# Antibody Fv variants against the sulfur carrier protein ThiS

Target, ThiS from Fusobacteriota: MAVTINGLIEKNVIGKTIEELINMKKLEKKSLIVEYNYNILKKENWDSTIIDDKDNIELLNFVGGG

Starting Fv: VH: EVQLQQSGPELVKPGASVKMSCKASGYDFEDHRIHWNKQSHGKSLEWIGYILPIIGKTGYNHKFKGKATLTVDKSSSTAYMDVRTLTSEDSAVYYCGRAEGPAIAYWGQGTTLTVSS VL: DVLMTQTPLSLPVSLGDQASISCRSSQTVLSLAGNNYLEWYLQKPGQSPKLLIYKASNRASGVPDRFSGSGSGTDFTLKISRVEAEDLGVYYCFQTLHSPYTFGGGTKLEIK

In silico complex, binder last:
């Protein structure tokens, strides 16, 4: 059972919300864009979206892309 | 209803550039990747690349890097592809498509490009 | 680049027959997380492609249940249990694990 985050396998995140994942990684939220299973996940849905087996997650920090 | 309306056919000379458009409607334009594909007459499809409109992030097939440039205009919900330094090998139908998950679930009607001297 | 090989190139069938189309990839399209990044499309004459199957075995919305996808890793099959006239066209497999994403060469379904 595994999840892909930014192209890397992670095993200990299943059952956490996207918001919990963001907090665990200590990411700055203001400019963070989340693709959850290839769709943009809006910030209001971060705390209600539970990470499941085989999920693909991209955590994109736009501040540096400028 | 999700719709992708592509710009009309193009007849251009070798060495020129062309910029074709893909106007999206029926969904939040920023939320889904737009893919571009090429289909030469009577042949299979070839993936060119994608753009993620919310931040303008692109990924390109190495075969099209430097040849095709993908951009968006968020205010008009329109994706663009610029193809430069045209040769007869660029003659094809070009499709834009909206992602759903890893798949391209919605396709435009295609833009026919003919490069002829 | 991942080569996607489809067989047969042309598949003549009678209406009501079962049809089976093979797609083989030169590298696995099964991710380390366990997803098969393999899609099937139908392109009817004069039309844009339409998504039939995503992640190897999941039917897209509105796709009849006579279409089914199976397989894993490098070997995939699309089956049509009872071919209908509207199924005519060219079928493409497409992998989305490895950049560049690549299509198979197509299988033309001919109703005869």
């Amino acid at each position: 059972m595994a999840v892909t985050i930014n192209g890397l396998i992670e095993k200990n995140v299943i059952g956490k919300t996207i918001e919990e994942l963001i907090n665990m990684k200590k990411l700055e939220k203001k400019s963070l864009i989340v693709e959850y299973n290839y769709n943009i996940l809006k910030k209001e849905n971060w705390d209600s979206t539970i990470i499941d087996d085989k999920d693909n997650i991209e955590l994109l920090n736009f501040v540096g892309g400028g | 209803e999700v719709q992708l309306q592509q710009s009309g056919p193009e007849l251009v000379k070798p060495g020129a550039s062309v910029k074709m458009s893909c106007k999206a409607s029926g969904y939040d334009f920023e939320d889904h990747r737009i893919h571009w594909n090429k289909q030469s007459h009577g042949k299979s499809l070839e993936w060119i690349g994608y753009i993620l409109p919310i931040i303008g992030k692109t990924g390109y097939n190495h075969k099209f890097k430097g040849k095709a440039t993908l951009t968006v205009d968020k205010s008009s919900s329109t994706a663009y592809m610029d193809v430069r330094t045209l040769t007869s090998e660029d003659s094809a139908v070009y499709y834009c498509g909206r992602a759903e998950g890893p798949a391209i679930a919605y396709w435009g009607q295609g833009t026919t490009l003919t490069v002829s001297s | 680049d991942v080569l996607m090989t489809q067989t047969p190139l042309s598949l003549p069938v009678s209406l009501g027959d079962q049809a089976s189309i093979s797609c083989r990839s030169s590298q696995t399209v099964l991710s380390l997380a366990g997803n098969n990044y393999l899609e099937w499309y139908l392109q009817k004459p004069g039309q844009s492609p339409k998504l039939l199957i995503y992640k190897a075995s999941n039917r897209a919305s509105g796709v009849p249940d006579r279409f089914s996808g199976s397989g894993s890793g490098t070997d995939f099959t699309l089956k049509i249990s009872r071919v209908e006239a509207e199924d005519l066209g060219v079928y493409y497999c497409f992998q989305t694990l490895h950049s560049p994403y690549t299509f198979g060469g197509g299988t033309k379904l001919e109703i005869k």

The site spanned target strand residues I33, E35 and L60 and several loops. The heavy chain met the stretch from I33 to K42, along with L60 and F62, while light-chain CDR-L1 reached I9, Y38 and K54. Residues are numbered sequentially along each chain, not by an antibody scheme.

All structures and binding changes here were computed, and none was checked by measurement. Each variant was built on the incumbent, the best design up to that point, and compared with it.

## Heavy-chain D28E

Modelled with the target, the D28E variant was seemingly a weaker binder. In CDR-H1, D28 had formed a salt bridge with target K42, whereas glutamate held no steady contact. Heavy-chain E100 also lost its hydrogen bond to target N39. The charge was unchanged, so the extra methylene probably misplaced the carboxylate.

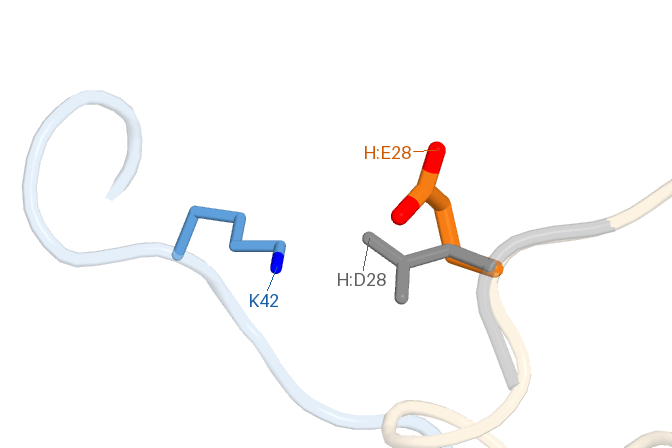
Heavy-chain D28E near target K42, with the old side chain gray, the new one orange and target residues blue. Each close-up shows one of several predicted models, with close polar atoms joined by dashes; the text follows the consensus of the predictions, so the two can differ.

## Light-chain A33N

With A33N, the predicted outcome was an improvement. This CDR-L1 alanine had only grazed target A2, T4, I9 and K54. Asparagine packed against T4 and K54 and hydrogen-bonded to T4 and the K54 backbone. Its amide apparently found polar partners that a methyl group could not use, outweighing the loss of heavy-chain I55 packing on target L60. The variant became the incumbent.

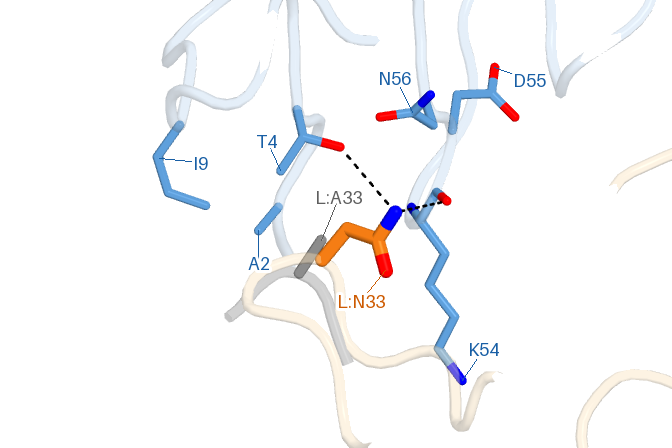
Light-chain A33N among target A2, T4, I9 and K54.

## Heavy-chain D28S/R33L

Against the incumbent, D28S/R33L was predicted to bind far more weakly. D28 and R33 had formed salt bridges with target K42 and E35, respectively, and the variant could not be placed reliably on the target. Removing both charges plausibly cost it its anchors, though the two effects could not be separated.

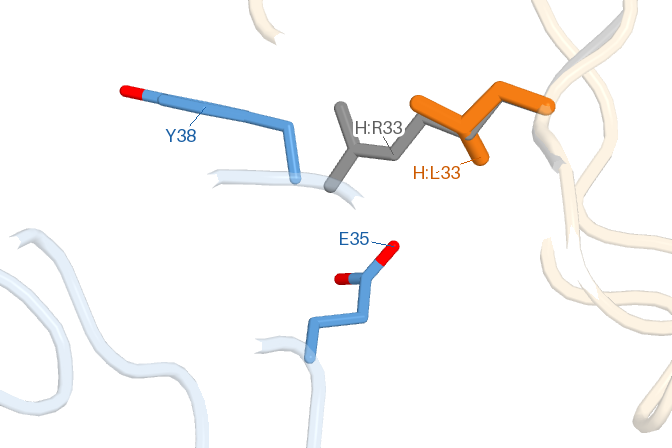
Heavy-chain R33L near target E35 and Y38, with the variant laid onto the earlier design's pose.

## Heavy-chain I54W

The binder bearing I54W was expected to stick far worse than the incumbent. In CDR-H2, I54 had rested on target I33 and I40, but tryptophan left no trustworthy binding pose. The indole was probably too bulky for this hydrophobic spot.

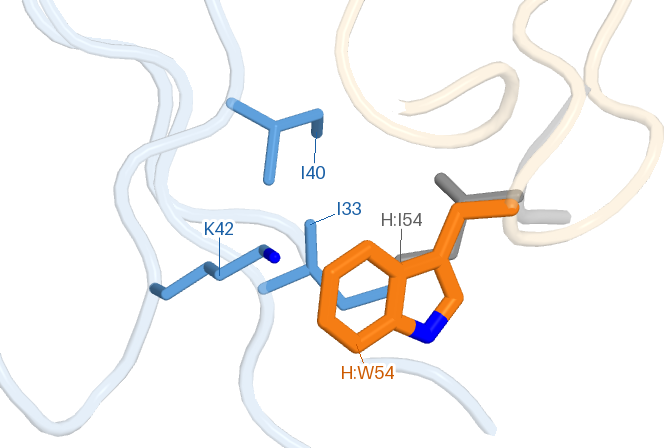
Heavy-chain I54W beside target I33, I40 and K42.

## Heavy-chain L52M

In the modelled complex, L52M appeared to be a stronger binder. The CDR-H2 leucine had packed against target E35 and I40; methionine kept E35 and traded I40 for L60. Its longer, unbranched side chain may have reached that hydrophobic strand residue more easily. The mutation was carried forward.

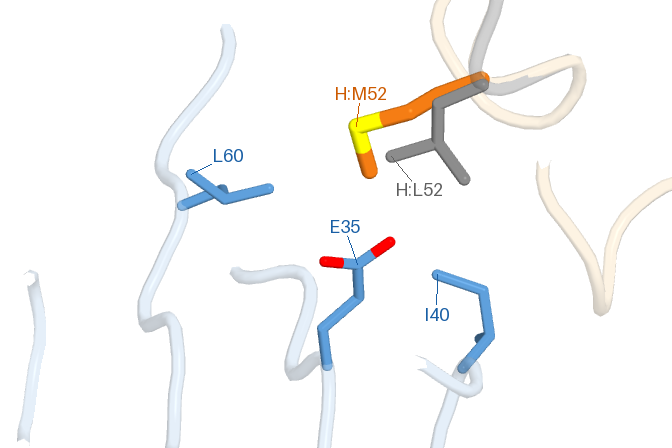
Heavy-chain L52M with target E35, I40 and L60.

## Light-chain Y37K

Y37K brought a predicted decline in binding. The CDR-L1 tyrosine had both packed against and hydrogen-bonded to target Y38, and lysine kept only the hydrogen bond. Light-chain N33 gained contacts with target A2 and the D55 backbone, while heavy-chain M52 lost target E35. Placing a charge against the aromatic Y38 may have carried a desolvation cost.

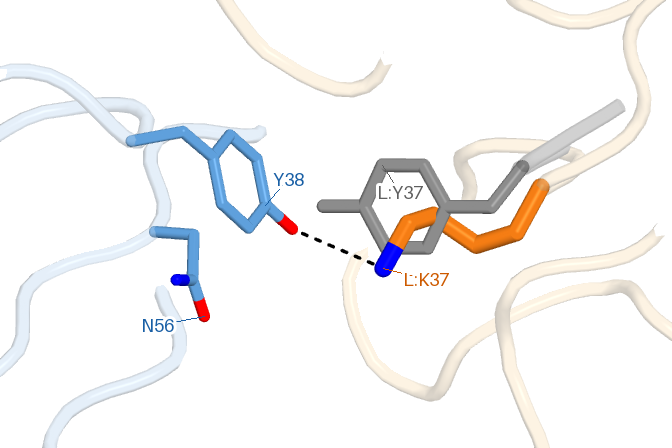
Light-chain Y37K near target Y38 and N56.

## Heavy-chain D31L / light-chain T96N

This pair was computed to bind more tightly than the incumbent and replaced it. In CDR-H1, L31 kept the aspartate's backbone hydrogen bond with target I40 and exchanged a salt bridge to K42 for packing on I40 and K42. Leucine could suit both the isoleucine and the lysine's aliphatic stem. Heavy-chain M52 lost its packing on target E35. Position 96 in CDR-L3 made no steady contact before or after, which suggested a larger role for D31L, but neither mutation was tried alone.

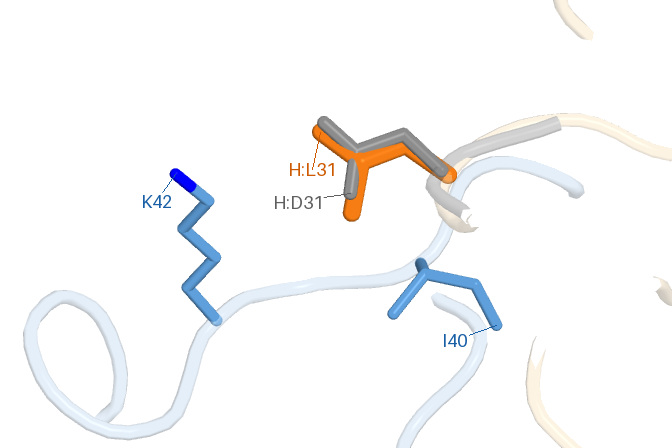
Heavy-chain D31L against target I40 and K42.

## Heavy-chain I54N

The Fv carrying I54N was predicted to hold the target far less well. Asparagine still touched target I40 but lost the isoleucine's packing on I33, and heavy-chain M52 regaining target E35 did not compensate. Together with I54W, this suggested that the position needed both a nonpolar side chain and a moderate size.

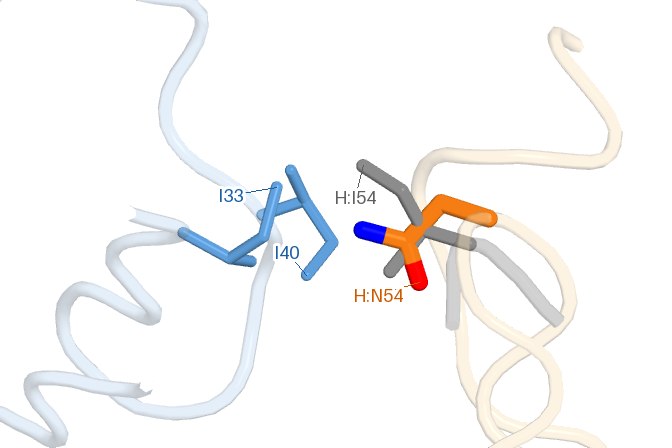
Heavy-chain I54N beside target I33 and I40.

## Light-chain Y37L

As modelled, Y37L seemed about the same as a binder, so the incumbent stayed. Leucine barely reached target Y38, giving up the tyrosine's hydrogen bond and packing. Light-chain N35 stopped packing on target K54, while N33 picked up target A2, V3 and the D55 backbone, perhaps in compensation. This tolerance suggested that the Y37K decline owed more to the lysine than to the missing ring.

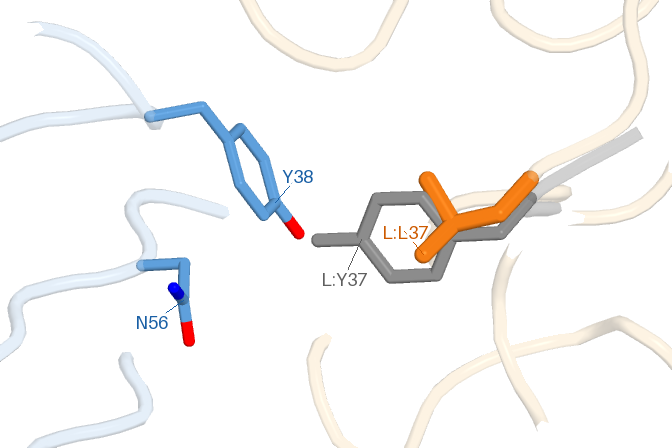
Light-chain Y37L near target Y38 and N56.

## Heavy-chain G101T

For G101T, the computed result was essentially no change, and it was not kept. The CDR-H3 glycine's backbone had hydrogen-bonded to target N39, whereas threonine only brushed Y38. Heavy-chain E100 lost its bond to N39 too. The contacts did not explain why these losses cost so little.

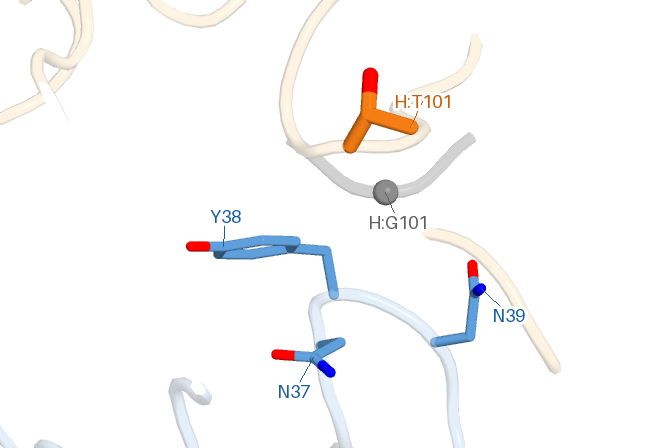
Heavy-chain G101T near target N37, Y38 and N39.

## Light-chain N35D

Compared with the incumbent, N35D was predicted to bind more weakly. The CDR-L1 asparagine had packed on target K54 and hydrogen-bonded to its backbone. Aspartate kept the packing but replaced that bond with a salt bridge to K54. Light-chain N33 also lost its hold on target T4, and heavy-chain E100 its bond to N39. A carboxylate cannot donate a hydrogen bond as an amide can, and the new ion pair apparently failed to make up for the losses.

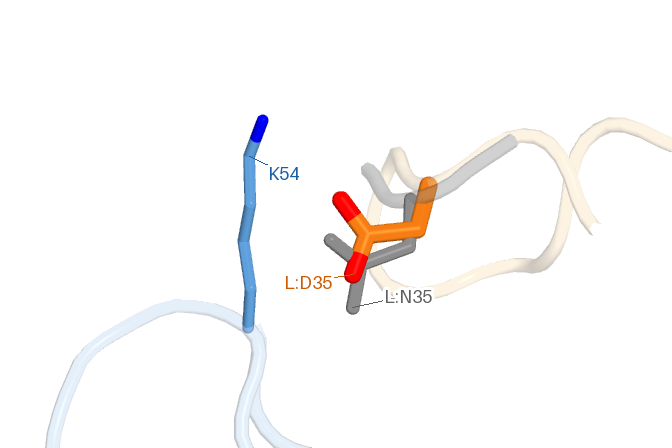
Light-chain N35D beside target K54.

## Light-chain G34F

The binder bearing G34F was expected to stick about as well as the incumbent, which was retained. The CDR-L1 glycine had made only glancing contact with target K54, and phenylalanine packed on A2 instead. Light-chain N33 gained target A2 and the D55 backbone, while N35 lost its K54 packing. These shifts may have cancelled out.

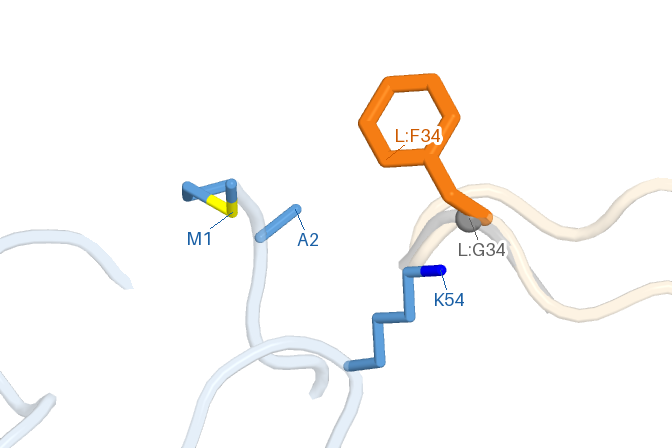
Light-chain G34F near target M1, A2 and K54.

## Heavy-chain L31Y / light-chain S31K

Modelling made this double variant look a far weaker binder. Heavy-chain Y31 kept the leucine's contacts with target I40 and K42. In CDR-L1, K31 packed on target T4, which serine had hardly touched, and light-chain N33 lost its hydrogen bond to T4. Lysine may have crowded that bond, but the contacts did not account for so large a drop, and neither mutation could be singled out.

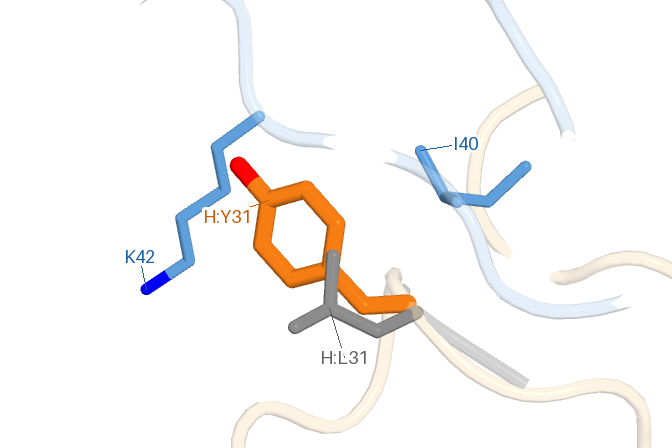
Heavy-chain L31Y against target I40 and K42.

## Light-chain G34S

G34S left predicted binding about where it was and was not adopted. Serine packed on target K54, which glycine had only skimmed, and light-chain N33 and N35 shifted their contacts as they had with G34F. Since small polar and large aromatic residues fared alike, the position probably had room to spare.

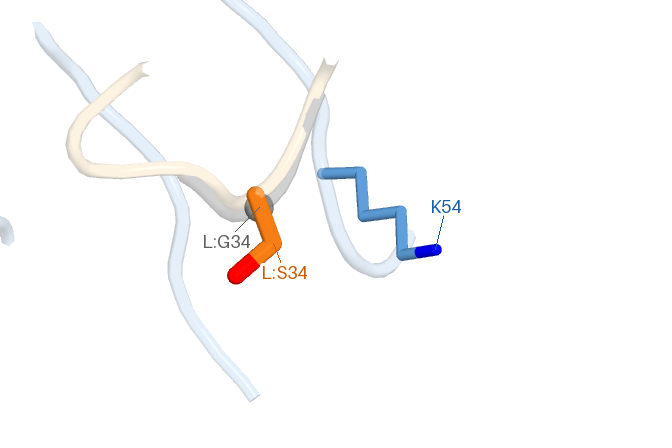
Light-chain G34S beside target K54.

## Heavy-chain L31P/I55W

Set against the incumbent, L31P/I55W was predicted to bind far more weakly. L31 had packed on target I40 and K42 and shared a backbone hydrogen bond with I40, while I55 in CDR-H2 had packed on target F62. The variant settled into no dependable pose. Proline could have distorted CDR-H1, or tryptophan could have crowded F62, and the pair did not distinguish these explanations.

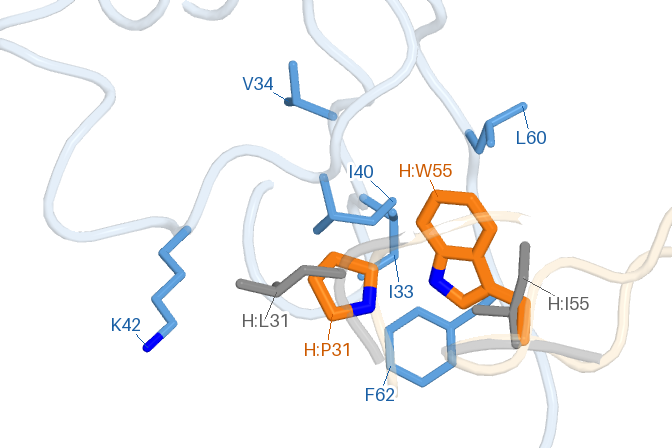
Heavy-chain L31P/I55W near target I33, I40, K42, L60 and F62, with the variant laid onto the earlier design's pose.

## The resulting design and the target's preferences

The best design carried heavy-chain D31L/L52M and light-chain A33N/T96N. It was predicted to bind far better than the starting Fv, with a confidently modelled interface.

Final Fv: VH: EVQLQQSGPELVKPGASVKMSCKASGYDFELHRIHWNKQSHGKSLEWIGYIMPIIGKTGYNHKFKGKATLTVDKSSSTAYMDVRTLTSEDSAVYYCGRAEGPAIAYWGQGTTLTVSS VL: DVLMTQTPLSLPVSLGDQASISCRSSQTVLSLNGNNYLEWYLQKPGQSPKLLIYKASNRASGVPDRFSGSGSGTDFTLKISRVEAEDLGVYYCFQNLHSPYTFGGGTKLEIK

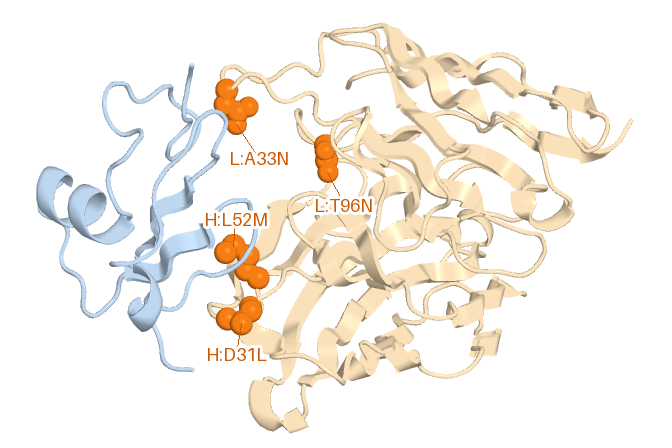
The whole final complex, with the target pale blue, the binder pale orange and side chains that differ from the start shown as orange spheres.

On the heavy chain, the predictions favored moderately sized aliphatic residues over the target's hydrophobic surface: I54 on I33 and I40, M52 on L60, and I55 on F62. L31 packed on target I40 and K42, though it was only assessed alongside light-chain T96N. Heavy-chain D28 and R33 supplied opposite charges for target K42 and E35, and the short aspartate was preferred to glutamate. Heavy-chain H32 and P102, never varied, engaged target N39 and Y38.

On the light chain, the predictions favored neutral amides at 33 and 35, hydrogen-bonding to target T4 and the K54 backbone. Light-chain position 34 tolerated serine or phenylalanine, light-chain 37 leucine, and heavy-chain 101 threonine, all without gain.

The models argued against tryptophan or asparagine at heavy-chain 54, aspartate at light-chain 35 and lysine at light-chain 37. They also strongly disfavored heavy-chain D28S/R33L, heavy-chain L31P/I55W, and heavy-chain L31Y with light-chain S31K, each judged only as a pair.